# Fitting a minibinder to gluconokinase

A phenylalanine on a loop of gluconokinase, the enzyme that phosphorylates gluconate, offered a broad aromatic surface to a three-helix minibinder. The structures described here, and each verdict on whether a mutation helped, hurt or preserved binding, were computed rather than measured.

Target sequence: MNKSIIFVIMGVCGSGKTTVAGKLSKEIHCSYRDADNFHSEENKKKMASGYPLTDEVTETVCVETQTQIGPRSDLPRQDRIPWLLAIYGYIKSLSDSNTPGIVTCSALKRKYRDILVFGEDALRKEHAGTQENGCPVLFVYLKGSPTLISARLKERKGHFMPAELLQSQIDILEEPDEFERHVTVDIDCSVDTIVSSIIKHIK

Starting binder: NGKKLSEEEKKELFETMKEYIVQFAASMLDLMEKNGSFDEDKMEKVMKEIMKEARKNGFSKEDLDELESIFEEYMELFKKLQQ

The predicted pose of the binder on its target:
Amino acid sequence: MNKSIIFVIMGVCGSGKTTVAGKLSKEIHCSYRDADNFHSEENKKKMASGYPLTDEVTETVCVETQTQIGPRSDLPRQDRIPWLLAIYGYIKSLSDSNTPGIVTCSALKRKYRDILVFGEDALRKEHAGTQENGCPVLFVYLKGSPTLISARLKERKGHFMPAELLQSQIDILEEPDEFERHVTVDIDCSVDTIVSSIIKHIK
Amino acid sequence: NGKKLSEEEKKELFETMKEYIVQFAASMLDLMEKNGSFDEDKMEKVMKEIMKEARKNGFSKEDLDELESIFEEYMELFKKLQQ
Repeated sequence: MNKSIIFVIMGVCGSGKTTVAGKLSKEIHCSYRDADNFHSEENKKKMASGYPLTDEVTETVCVETQTQIGPRSDLPRQDRIPWLLAIYGYIKSLSDSNTPGIVTCSALKRKYRDILVFGEDALRKEHAGTQENGCPVLFVYLKGSPTLISARLKERKGHFMPAELLQSQIDILEEPDEFERHVTVDIDCSVDTIVSSIIKHIK
Repeated sequence: NGKKLSEEEKKELFETMKEYIVQFAASMLDLMEKNGSFDEDKMEKVMKEIMKEARKNGFSKEDLDELESIFEEYMELFKKLQQ
């Protein structure tokens, strides 16, 4: 009896997460959800409390609220945690029902990925962060050079991204390590090749 | 530019710009904690790039003021954190 896999498509913005997720979802016949969708239904009411986010994890309203509270520990990173826990809840619901699925989420830091796998347990200091045998989550890290990603973004109609934002995401990125269930895929190839690599990895 | 955006596409772009400001500010906080200093010039450079794109797409003065207000709040926060 095979346990279903929940794919988390990760990488810097512009790495192609949405495109890969859409193609993969068609190839393996499972549902796909963008991390941003975890805010729109719940968070129109929560925009007054400040947690509407995209797959790049933004907290525009949350940050404005938090700047009045004051200490460094109240900064935008803390607002990200409830959003990551909501995604964890969705992943856990799929895992508990043995249902495969795909989520796109930048997930640039190890702590964020640990929250997606372990939920609230990832918030404790003594948490080991090791993804053991039977972990249902597979991180798909879409890796590309800044030059490649920047060139692809410039070609898209209506897309815009400041160069310093891309560089800052690259500077923050903590690539998955051997204690994480992941596959790294070079994006300097076709989407079909990327998806085939993912499918080959799980067979 | 040679590309005209629909009203819906402009709304999406505006929300994306706000998201970029917040994402970049979050990145600057991470880097400041790691490196011990805040790079004000990079923040202002991102602001200039966003405002240039916003003016290119014909956003209102009110929209421009909103984007600038978000930047100013982050700049004040970062200056306090440098103390």

The binder's Tyr20, Ile50 and Glu53 gathered around that residue, Phe160. Its first helix also lay against target Leu165, Ser168 and Ile172, while its third reached target Leu75. This design was the first lead.

## 1. Glu19Leu and Val46Trp

Predicted binding was weaker with Glu19Leu and Val46Trp. Glu19, in helix 1, had no stable partner, while Val46, in helix 2, rested against target Pro162 and Glu164. The mutant could not be placed reliably. A rigid, bulky tryptophan may not have fitted, though neither mutation was tested alone.

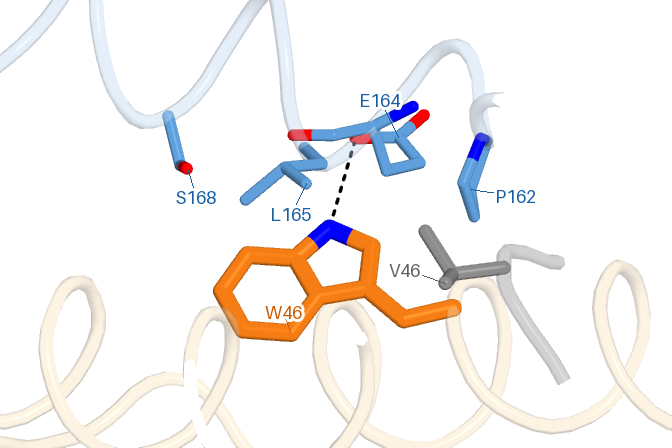
Val46Trp, with the old side chain in gray, the new in orange, and target Pro162, Glu164, Leu165 and Ser168 in blue. Dashes in these pictures mark polar contacts in a single prediction; the discussion ignores those that don't recur across predictions.

## 2. Ser27Pro

Ser27Pro underperformed in silico. The serine had hydrogen-bonded to target Ser168, and no convincing complex emerged after the swap. Proline lacks both that hydroxyl and a backbone NH, so it probably disturbed helix 1 too.

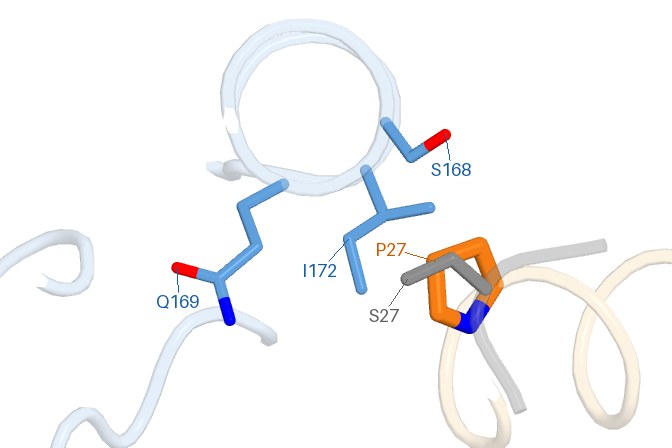
Ser27Pro beside target Ser168, Gln169 and Ile172.

## 3. Phe24Tyr and Glu53Asp

The calculation disfavored Phe24Tyr with Glu53Asp. Position 24 still met target Glu164, Leu165 and Ser168, and position 53 still met Phe160, so their own contacts offered no explanation. The binder did shift, separating its Asp30 from target Ile172.

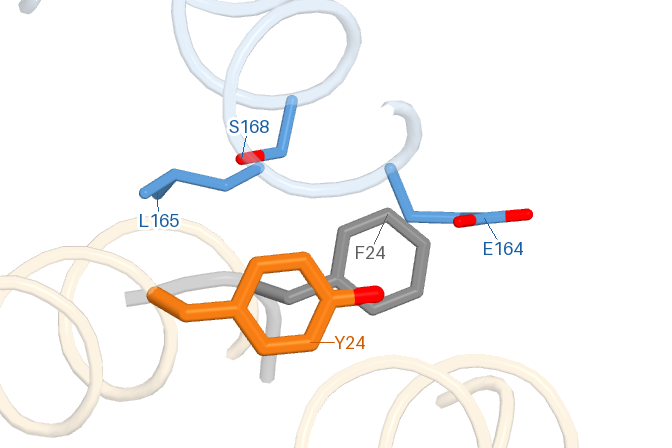
Phe24Tyr with target Glu164, Leu165 and Ser168.

## 4. Leu81Ile

Leu81Ile left predicted binding about the same and was not kept. This helix 3 position lost touch with target Leu75. As the binder moved, its Gln23 gave up a hydrogen bond to target Gln169, perhaps offset by a new salt bridge from Lys42 to target Asp171.

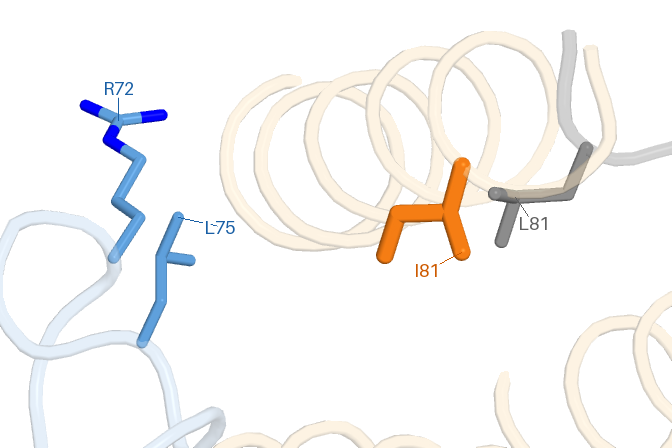
Leu81Ile near target Arg72 and Leu75.

## 5. Val22Asp

With Val22Asp, the modelled interaction got stronger, and this mutant became the current lead. The helix 1 valine had made no lasting contact, whereas aspartate paired its negative charge with target Arg72. The binder resettled, its Lys42 bridging to target Glu164 and Asp171, while its Gln23 hydrogen bond and Lys45 salt bridge disappeared. The new charge pairs probably outweighed those losses.

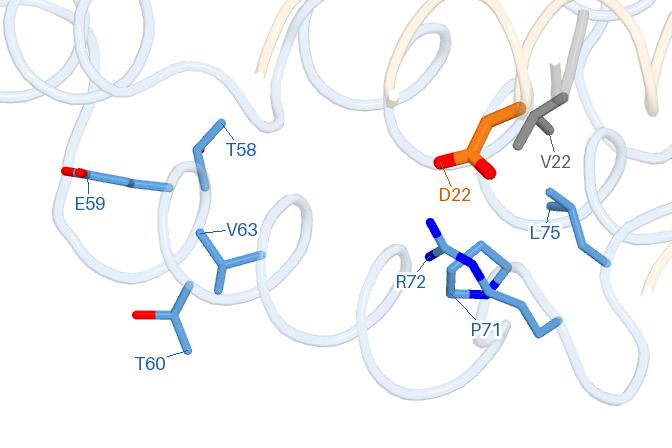
Val22Asp with target residues including Pro71, Arg72 and Leu75.

## 6. Leu31His

Leu31His made predicted binding far weaker. The helix 1 leucine had nestled against target Ser168 and Ile172, and the mutant had no dependable binding position. A polar ring was likely a poor partner for the greasy isoleucine.

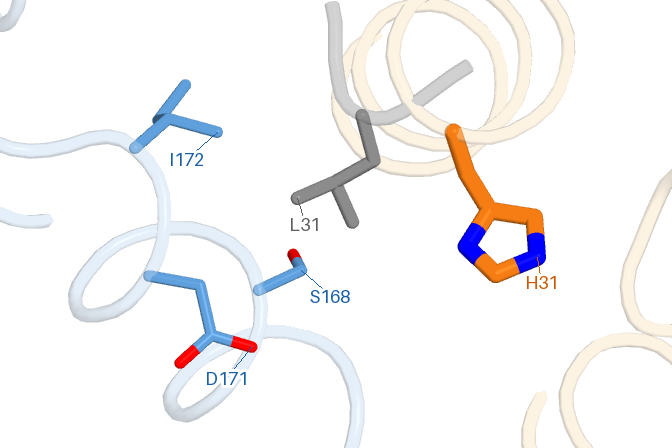
Leu31His beside target Ser168, Asp171 and Ile172.

## 7. Gln23Met and Ser27Asp

Together, Gln23Met and Ser27Asp outperformed the current lead in silico, and both were carried forward. Ser27 had by now only grazed the target. Aspartate formed a salt bridge with target Arg80 and hydrogen bonds with Ser168 and Gln169, a natural setting for a carboxylate. One turn away, Met23 kept glutamine's contact with target Leu165 and added Cys13 and Thr65. Either mutation, or both, could have driven the gain.

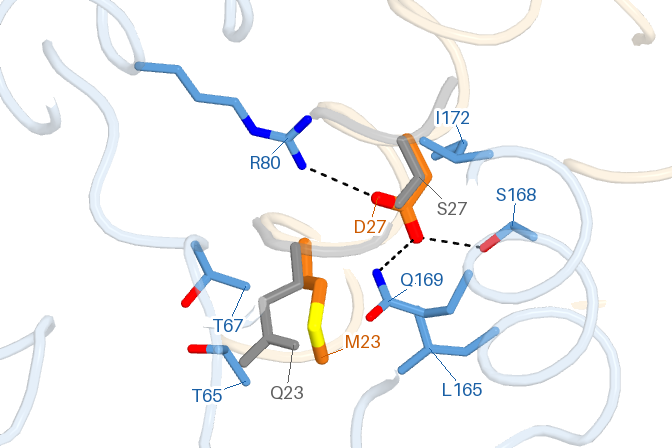
Ser27Asp and Gln23Met with target residues including Thr65, Arg80, Leu165, Ser168 and Gln169.

## 8. Lys52Asp and Leu77Asp

Lys52Asp plus Leu77Asp was favored by the calculation and became the current lead. Position 52, in helix 2, had no steady partner before or after. In helix 3, Leu77 had brushed target Asp74, whereas Asp77 lay against Leu75, and the binder's Glu73 and Tyr74 gained contacts with target Ser73 and Gln78. Helix 3 may have seated better, but the added negative charge could also have mattered.

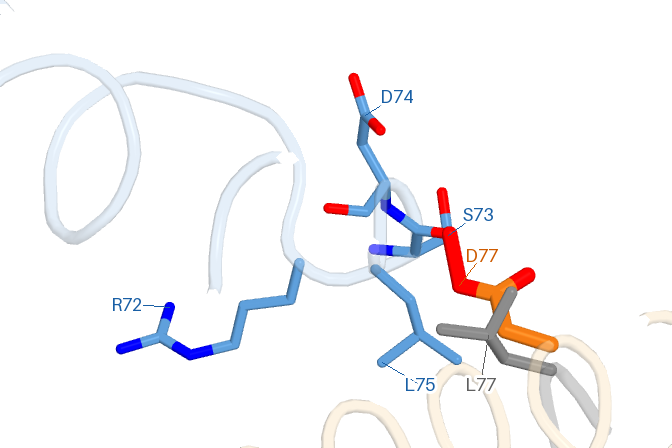
Leu77Asp alongside target Arg72, Ser73, Asp74 and Leu75.

## 9. Lys45Arg and Val46Met

The modelled interaction held level with Lys45Arg and Val46Met, so the current lead stayed. In helix 2, arginine added a salt bridge to target Glu164, and methionine reached Pro162 as well as Glu164. Losses elsewhere, including binder Met23's contact with target Cys13, may have cancelled any benefit.

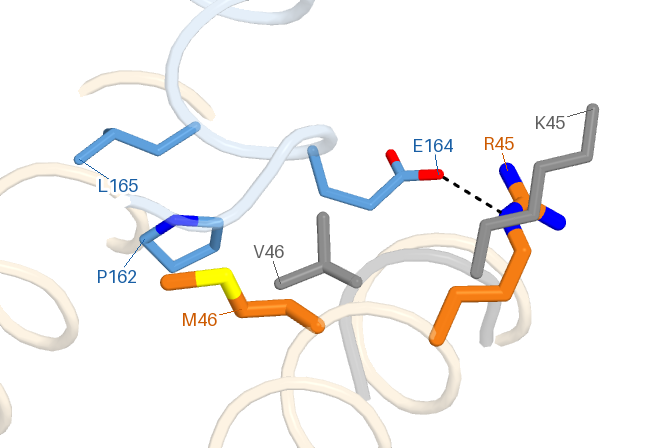
Val46Met and Lys45Arg with target Pro162, Glu164 and Leu165.

## 10. Ala26Met and Asn35Arg

Ala26Met and Asn35Arg, both in helix 1, roughly matched the current lead in silico and were set aside. Methionine leaned on target Arg80, which alanine had scarcely reached, and the previously unengaged position 35 formed a salt bridge with target Asp171. Immobilizing two flexible side chains may have cost what the contacts returned.

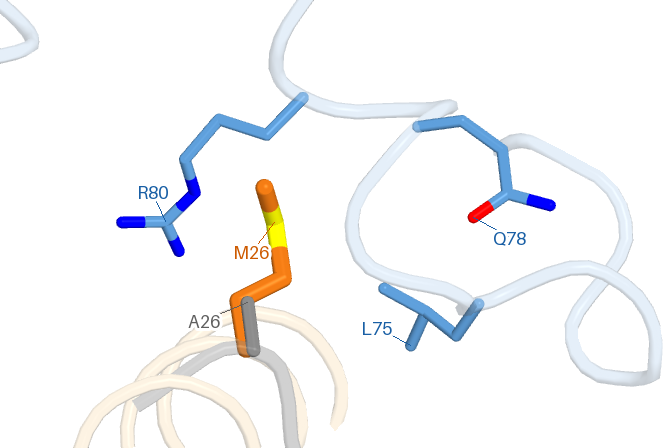
Ala26Met near target Leu75, Gln78 and Arg80.

## 11. Thr16Met and Glu19Arg

Predicted binding hardly moved with Thr16Met and Glu19Arg, and neither was kept. These helix 1 positions, previously without stable partners, now touched target His159 and Thr67, respectively. However, binder Asp22 lost its salt bridge to target Arg72, and Leu13 left target Phe160, suggesting an even trade.

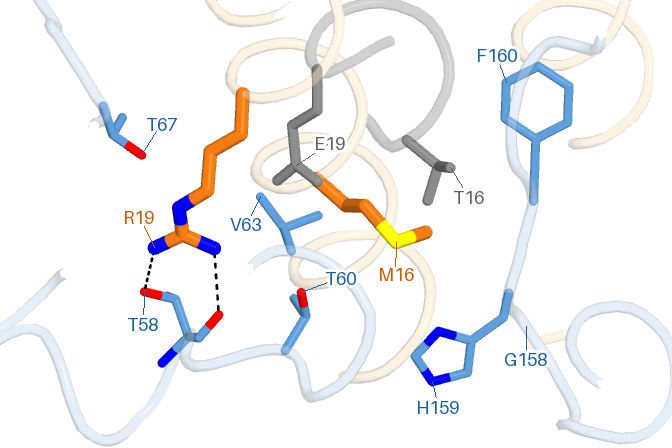
Thr16Met and Glu19Arg with target residues including Thr67, His159 and Phe160.

## 12. Asp27Asn and Phe78Leu

The modelled interaction got weaker with Asp27Asn and Phe78Leu. Asparagine, similar in shape but neutral, kept the hydrogen bond to target Ser168 and lost the links to Arg80 and Gln169. In helix 3, the smaller Leu78 no longer reached target Leu75. Both losses were plausible causes.

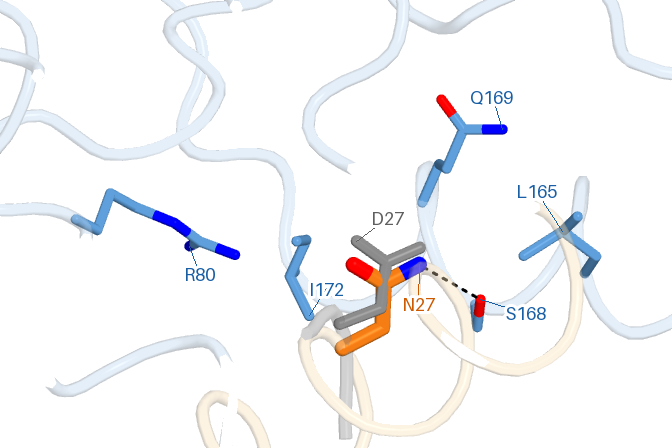
Asp27Asn among target Arg80, Leu165, Ser168, Gln169 and Ile172.

## 13. Val46Met and Asp77Glu

The calculation was indifferent to Val46Met with Asp77Glu, leaving the current lead in place. Methionine extended valine's contact with target Glu164 to Pro162 and Leu165, while Glu77 only skimmed target Leu75. Binder Glu33 also lost a salt bridge to target Lys109. Again, extra packing at position 46 came without a net gain.

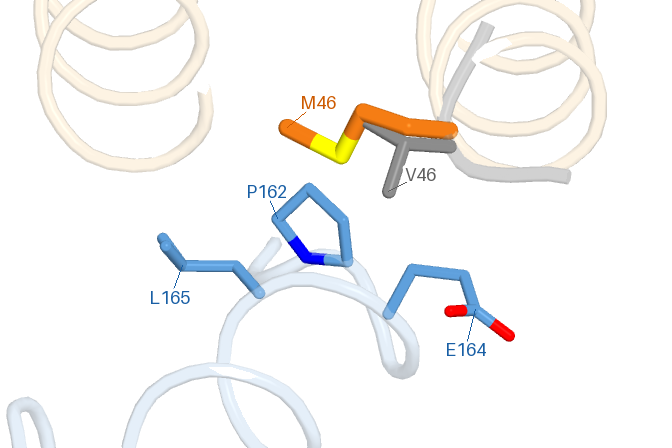
Val46Met beside target Pro162, Glu164 and Leu165.

## 14. Leu5Phe and Glu53Gln

Leu5Phe and Glu53Gln made no clear difference to predicted binding and were dropped. Unlike leucine, the phenylalanine in the binder's opening loop touched target Gly158. Gln53 stayed against target Phe160, but binder Leu13 and Met17 slipped off that ring, possibly balancing the addition.

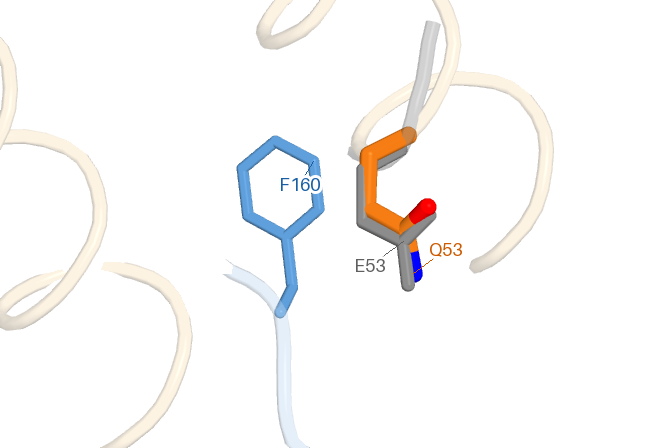
Glu53Gln next to target Phe160.

## 15. Leu29Met

Leu29Met performed much like the current lead in silico and was not adopted. This helix 1 position exchanged a glancing contact with target Leu75 for one with Pro76, and was probably too peripheral for the swap to matter.

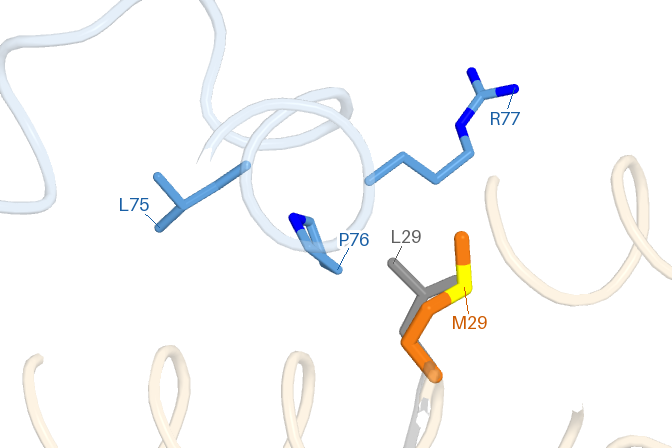
Leu29Met near target Leu75, Pro76 and Arg77.

## 16. Asp27Glu and Leu31Met

Asp27Glu with Leu31Met was heavily disfavored by the calculation. Glutamate held on to target Ser168 but lost Arg80, Gln169 and Ile172, and Met31 kept none of leucine's contacts with target Ser168, Asp171 and Ile172. The binder shifted, and its Asp30 lost polar bonds to target Arg80 and Tyr112. Longer side chains apparently fitted this patch poorly, though their separate effects were unresolved.

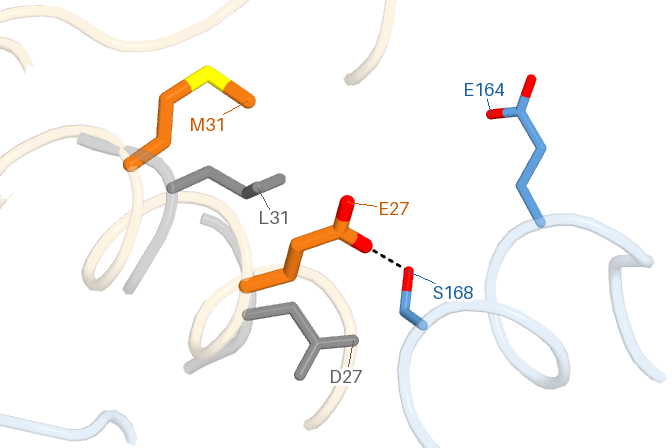
Asp27Glu and Leu31Met with target Glu164 and Ser168, the old binder superimposed on the new pose.

## What the target wants from a binder

The best design was mutant 8, carrying Val22Asp, Gln23Met, Ser27Asp, Lys52Asp and Leu77Asp. Its predicted binding was far stronger than the starting binder's, and its interface was modelled with confidence.

Final binder: NGKKLSEEEKKELFETMKEYIDMFAADMLDLMEKNGSFDEDKMEKVMKEIMDEARKNGFSKEDLDELESIFEEYMEDFKKLQQ

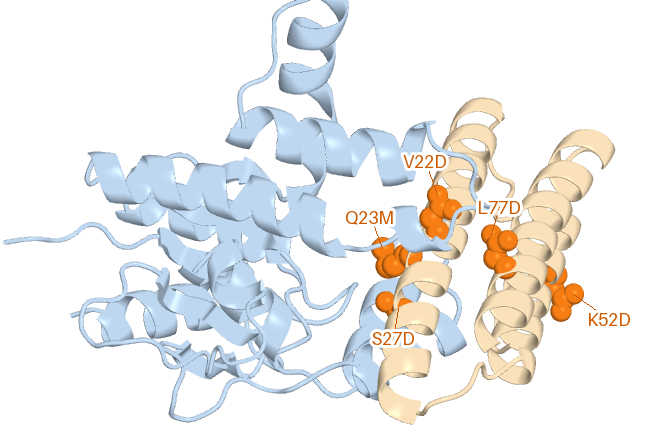
The final complex, with the target in pale blue, the binder in pale orange and side chains that differ from the start as orange spheres.

The predictions favor an acidic face on helix 1, with Asp22 meeting target Arg72, Asp27 meeting target Arg80, Ser168 and Gln169, and Asp30 meeting target Arg80 and Lys109. Of these, only Asp22's benefit was isolated. Beside them, the models prefer leucine at position 31, against target Ile172.

They also keep a largely hydrophobic patch, where the binder's Tyr20, Met23, Phe24 and Ile50 cover target Phe160, Pro162 and Leu165. On helix 3, Tyr74, Phe78 and Leu81 surround target Leu75, while Lys42 on helix 2 supplies a positive charge for target Glu164 and Asp171.

The calculations argue against proline at binder position 27 and histidine at 31. Paired mutations also cast doubt on asparagine or glutamate at 27, methionine at 31 and tryptophan at 46. Extra contacts around the rim brought little, so the predictions favor matching charge and side-chain length at the center first.